How can a small helical protein hold on to a surface where charged, polar and greasy side chains lie side by side? Each charge it covers gives up water and needs something in return. That is the problem posed by the target, the endoribonuclease MazF3.

Target sequence: MRPVHIAALDTPRPVLVLTRELVRPHLGSVTVAPITSTIRGLSTEVRVNRRNGLSGDSVVSCDNITTVPVAALGEQVGILLDHQESQLAEAIAMAFDLT

Starting minibinder, 71 residues: SKAERAEEGIEEVERVLGKKLSDADRADARNLYGAHGKSGIIGDLGRRATETDDPKERKLIQALIEKLAAQ

Predicted starting complex, target first:
Amino acid sequence: MRPVHIAALDTPRPVLVLTRELVRPHLGSVTVAPITSTIRGLSTEVRVNRRNGLSGDSVVSCDNITTVPVAALGEQVGILLDHQESQLAEAIAMAFDLT
Amino acid sequence: SKAERAEEGIEEVERVLGKKLSDADRADARNLYGAHGKSGIIGDLGRRATETDDPKERKLIQALIEKLAAQ
Repeated sequence: MRPVHIAALDTPRPVLVLTRELVRPHLGSVTVAPITSTIRGLSTEVRVNRRNGLSGDSVVSCDNITTVPVAALGEQVGILLDHQESQLAEAIAMAFDLT
Repeated sequence: SKAERAEEGIEEVERVLGKKLSDADRADARNLYGAHGKSGIIGDLGRRATETDDPKERKLIQALIEKLAAQ
């Protein structure tokens, strides 16, 4: 299960936690993808919305994956749903040329 | 209405869990839904899905989130 948090980056913004669930509690840092309402229509984006805890239509940007300290994670506002996992896998593969 | 949708959501949660929520838990859920709308309940459900290790509960919580978000 992948949580969506508000994260204290350069500005507070939603992020999707990518670090796998099993190891996540044991790490001091986690890998995240930022979520933005600026939708470009790229194959590296995953559409997310209110069902994921967001205020409106947004995208997970797999072109901007970064690692942050766990202390930068604020409130959990939602989750990525299981049926969105295949879209995430494709977006990551495209972002990193892993086909 | 928000009140009708909150009651439907609570009843669906009770059906999925196979038990009634206490009067206090139901009142807390109504207050959360009324004050924050669907976003507050969806957030609470997402946190519960992350905390449980039961795959059946995770699946049922996600179905409930979809139902609430579609309203």

All structures and outcomes here are computed predictions, untested by experiment. Each step mutates the parent, the best binder so far, and is judged against it.

## Step 1: Both ends

Problem: The starting design has no reliable placement on the target, so its contacts are unknown. What follows from changing Ala3 to Glu in helix 1, with Arg58 to Lys and Ala69 to Leu in helix 4?

Solution: Predicted binding is weaker, with no dependable contacts to explain why. The parent stays.

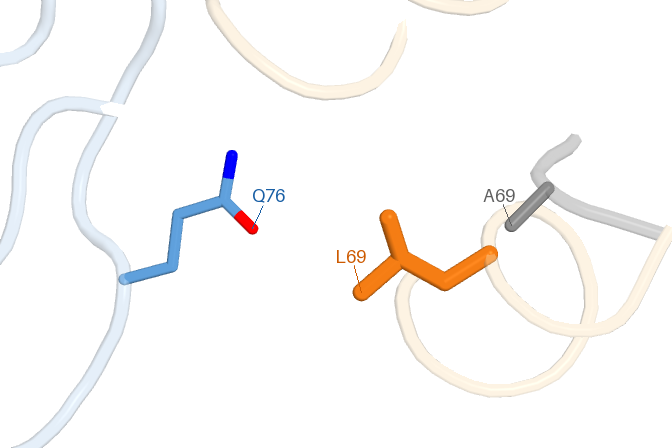
Ala69 to Leu near target Gln76, parent overlaid on variant, with the old side chain gray, the new orange and target residues blue. Throughout, dashed lines are the polar contacts of just the one model drawn; some don't hold up in repeat predictions, and the text doesn't count them.

## Step 2: Position 39

Problem: Does Ser39 to Asp, placing a negative charge on helix 3, help?

Solution: The mutation is predicted to be deleterious and is dropped. With the placement uncertain, no partner can be assigned to the carboxylate.

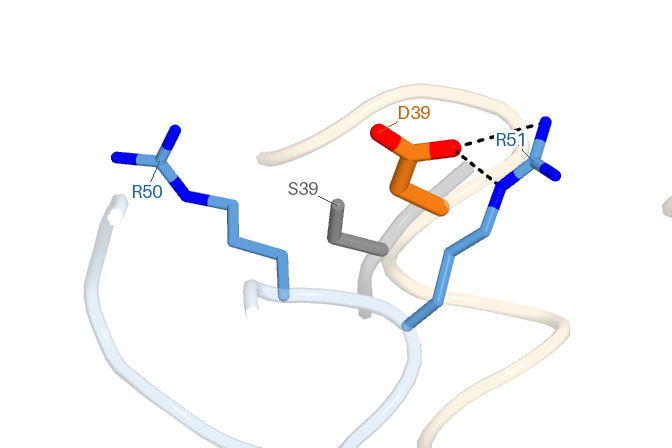
Ser39 to Asp with target Arg50 and Arg51, parent overlaid on variant.

## Step 3: Less positive charge

Problem: What if helix 3 takes Lys38 to Gln, Gly46 to Ala and Arg47 to Ala?

Solution: Predicted binding weakens, so the parent stands. Alanine generally favors helices, but this variant finds no settled position on the target.

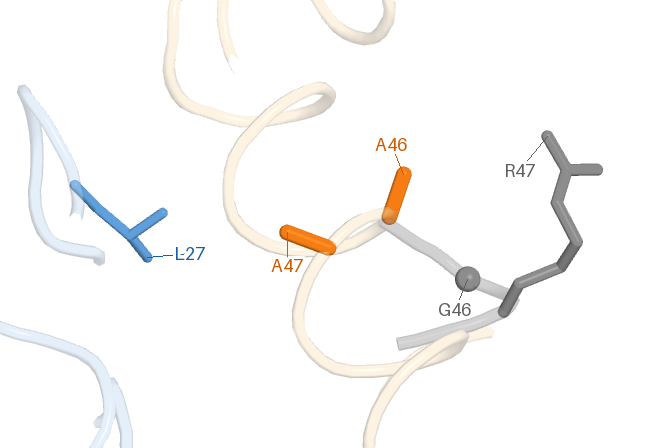
Arg47 to Ala and Gly46 to Ala with target Leu27, parent overlaid on variant.

## Step 4: Position 43

Problem: Gly43 to Arg puts a long, positive side chain on helix 3 where there was none. How does it fare?

Solution: It is predicted to be deleterious and is set aside. The modelled complex is too uncertain to supply a reason.

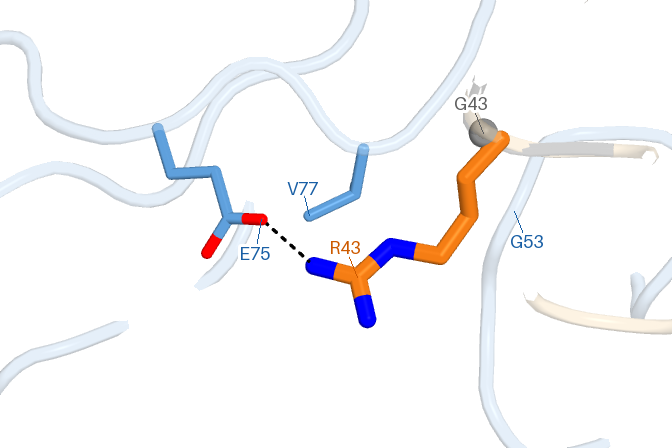
Gly43 to Arg with target Gly53, Glu75 and Val77.

## Step 5: Arginine and proline

Problem: How does helix 3 respond to Lys38 to Arg with Gly46 to Pro?

Solution: The pair gives weaker predicted binding and is discarded. Proline lacks a backbone NH and may distort the helix, though its effect is not isolated.

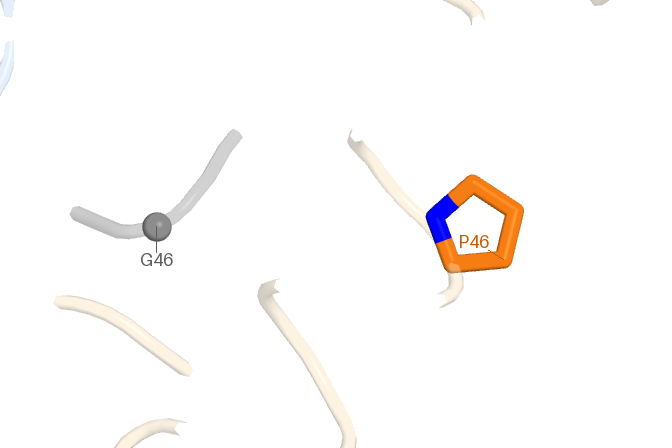
Gly46 to Pro, parent overlaid on variant.

## Step 6: A greasier surface

Problem: Suppose we change Thr50 to Met in helix 3, plus Gln62 to Leu and Glu66 to Leu in helix 4. Does nonpolar surface pay?

Solution: Predicted binding is weaker, and the parent remains. Lost hydrogen-bonding groups might matter, but no trustworthy placement shows this.

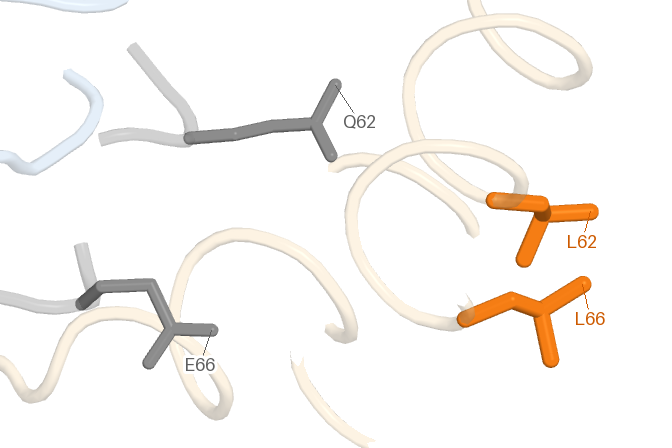
Gln62 to Leu and Glu66 to Leu, parent overlaid on variant.

## Step 7: Tyrosine and leucine

Problem: What about Arg47 to Tyr with Gln62 to Leu, trading a charge for a ring and an amide for a hydrocarbon?

Solution: This combination is predicted to be deleterious and is not kept. Neither mutation can be blamed individually.

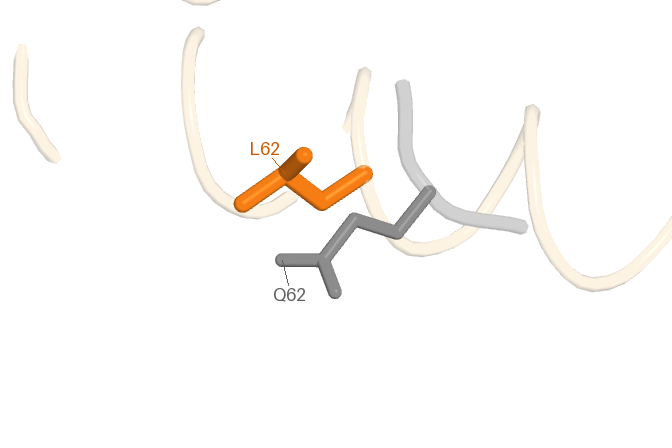
Gln62 to Leu, parent overlaid on variant.

## Step 8: Branched side chains

Problem: Ile42 to Leu in helix 3 and Ile65 to Leu in helix 4 shift a branch point, while Arg58 to Val removes a charge. What results?

Solution: Weaker predicted binding leaves the parent in place. Side-chain shape may matter, although reliable contacts are lacking.

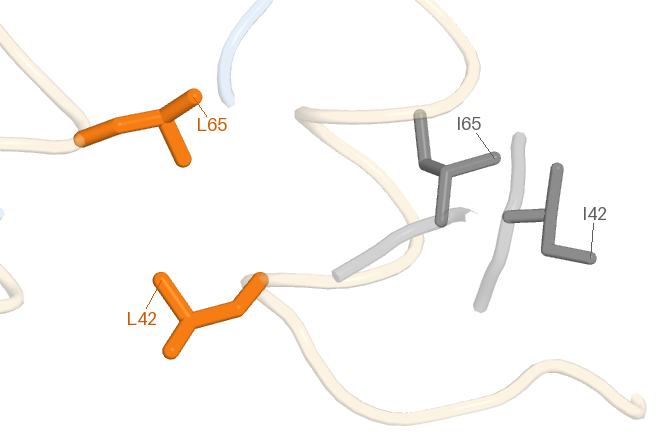
Ile65 to Leu and Ile42 to Leu, parent overlaid on variant.

## Step 9: Rearranged polarity

Problem: What comes of redistributing polar groups through Ile42 to Ser, Gln62 to Val and Glu66 to Gln?

Solution: The set is predicted to be deleterious and is dropped. Its uncertain placement leaves the cause open.

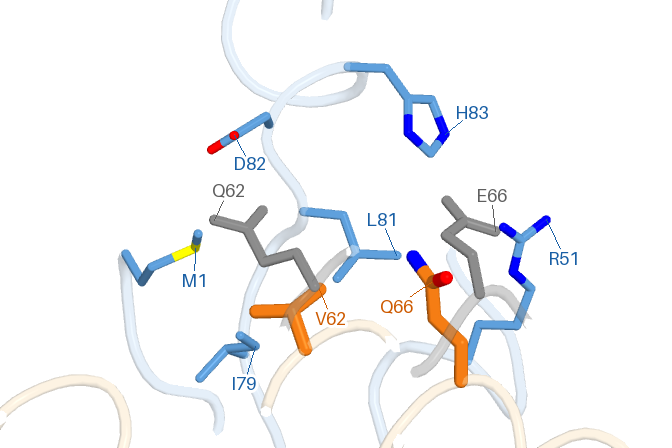
Glu66 to Gln and Gln62 to Val with target Met1, Arg51, Ile79, Leu81, Asp82 and His83.

## Step 10: Large rings

Problem: Can helix 4 make use of Gln62 to Trp and Ile65 to Trp?

Solution: Predicted binding is weaker, so neither is retained. Tryptophan offers a broad packing surface, but rings one turn apart may be hard to accommodate.

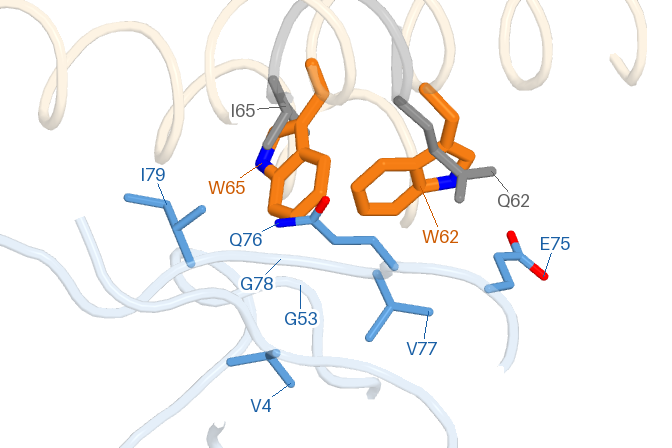
Gln62 to Trp and Ile65 to Trp with target Val4, Gly53 and Glu75 through Ile79, parent overlaid on variant.

## Step 11: More negative charge

Problem: Arg47 to Glu, Arg58 to Lys and Gln62 to Glu make the binder more acidic. Does that suit the target?

Solution: Together they are predicted to be deleterious, and the parent stays. No dependable contacts explain the result.

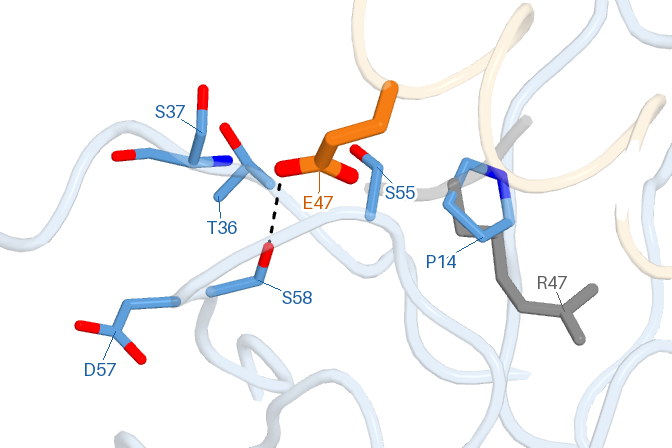
Arg47 to Glu with target Pro14, Thr36, Ser37, Ser55, Asp57 and Ser58, parent overlaid on variant.

## Step 12: Position 38

Problem: What does Lys38 to Thr, a shorter and uncharged side chain, do alone?

Solution: It is predicted to be neutral, and the parent is unchanged. Thr38 has no consistent partner on the target.

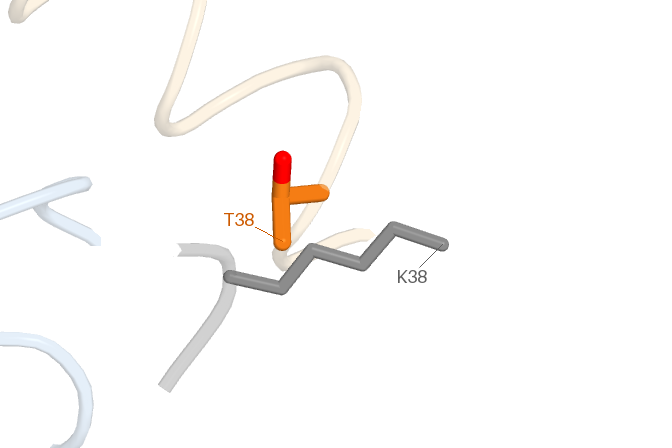
Lys38 to Thr, parent overlaid on variant.

## Step 13: Along helix 3

Problem: What happens when Lys38 to Thr comes with Asp44 to Phe and Glu51 to Lys?

Solution: Predicted binding is far stronger, and this variant becomes the parent. The binder now has a defined placement, yet Thr38 only grazes target Arg50, while Phe44 and Lys51 make no lasting target contact. Direct contacts therefore do not explain the gain. Since Thr38 alone is neutral, at least one companion seems necessary, perhaps by altering helix packing or overall charge.

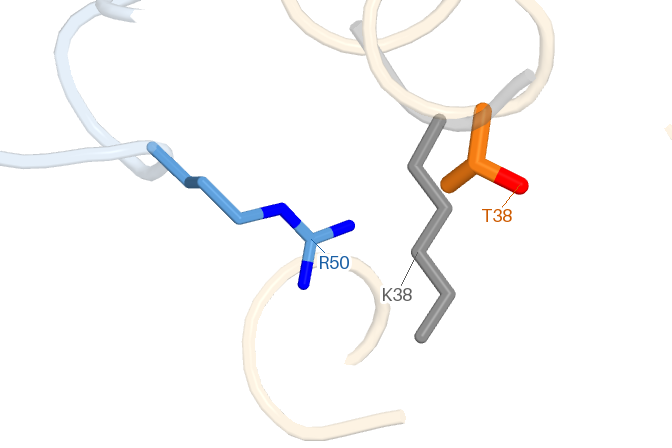
Lys38 to Thr with target Arg50.

## Step 14: Position 47

Problem: In the new parent, Arg47 forms a salt bridge with target Glu75 and rests against target Gln76. What does Arg47 to Glu do?

Solution: Predicted binding is far weaker, so Arg47 stays. The variant loses its defined placement, probably because attraction to target Glu75 turns into repulsion. Earlier replacements by Ala, Tyr and Glu are consistent with a preference for arginine, though each came with other mutations.

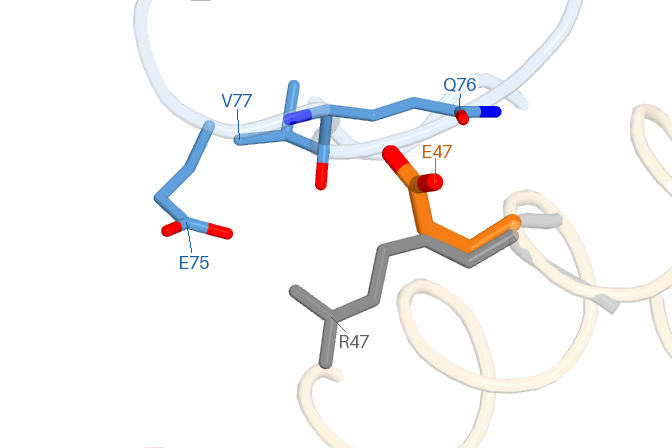
Arg47 to Glu with target Glu75, Gln76 and Val77, variant overlaid on parent.

## Step 15: Position 39 again

Problem: Ser39 now just brushes target Arg50. How does Ser39 to Asp fare in this parent?

Solution: It is predicted to be beneficial and is carried forward. Asp39 forms a salt bridge with target Arg50, and binder Ala69 gains packing against the same arginine. Step 2 gives the opposite result, which suggests that this charge helps only once the binder is seated with a positive partner in reach.

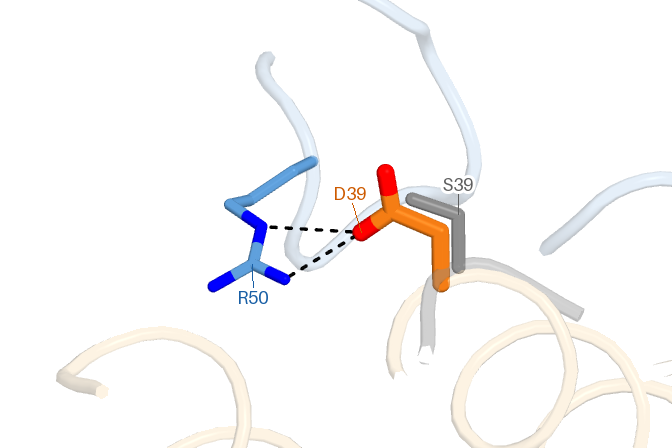
Ser39 to Asp with target Arg50.

## Step 16: Positions 43 and 58

Problem: Gly43 scarcely reaches target Val77, while Arg58 lies against target Met1 and forms a salt bridge with target Glu21. What follows from Gly43 to Arg with Arg58 to Lys?

Solution: Predicted binding is stronger, and both are kept. Arg43 packs against target Val77, while Lys58 keeps the contact with target Met1 but loses the salt bridge. Packing by the arginine's hydrocarbon stem may outweigh that loss, although neither mutation is isolated here. Arg43 alone is unfavorable in step 4, so any benefit presumably depends on the surrounding sequence.

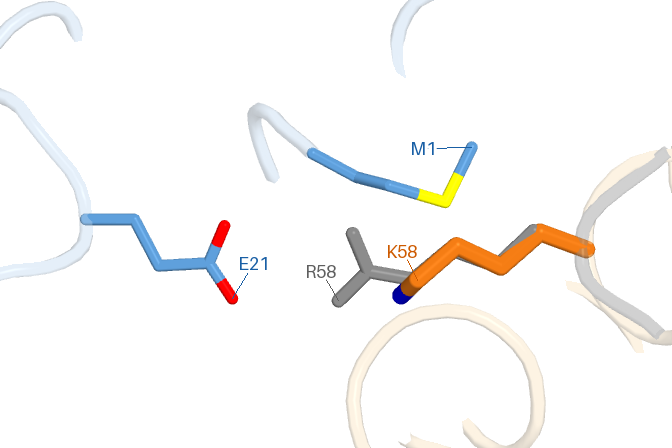
Arg58 to Lys with target Met1 and Glu21.

## What the target wants

The best design overall comes from step 16 and carries Thr38, Asp39, Arg43, Phe44, Lys51 and Lys58. Its interface is confidently modelled, and its predicted binding is far stronger than the starting design's.

Final sequence: SKAERAEEGIEEVERVLGKKLSDADRADARNLYGAHGTDGIIRFLGRRATKTDDPKEKKLIQALIEKLAAQ

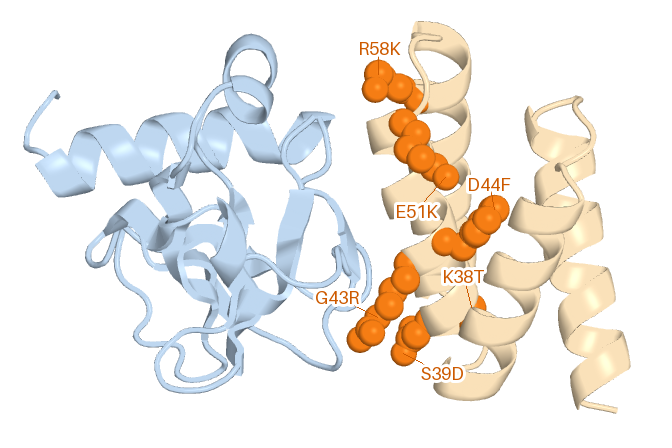
The final complex, target pale blue and binder pale orange, with side chains that differ from the start as orange spheres.

On binder helix 3, the predictions favor complementary charges: Arg47 facing target Glu75, and Asp39 facing target Arg50. Single mutations support both. Nearby, Ile42 supplies nonpolar packing against target Arg50 and Arg51, and the long Arg43 reaches target Val77. Binder Thr50, Arg47 and the Gly46 backbone hydrogen-bond to target Gln76.

On helix 4, the modelled interface mixes polar and nonpolar groups. Gln62 hydrogen-bonds to target Asp82, and hydrophobic Ile65 sits against target Arg51, Ile79 and Leu81. Acidic Glu66 pairs with target Arg51 and hydrogen-bonds to target His83, while small Ala69 offers a backbone hydrogen bond to target Arg50. Lys58, with Ala49 from helix 3, covers target Met1. These roles rest on the predicted structure rather than on isolated mutations.

The predictions most clearly disfavor an acid at binder position 47. More tentatively, they argue against replacing Gly46 or putting greasy or bulky residues at 62 and 66. They also favor judging each mutation in context, since the same side chain can hinder one parent and help another.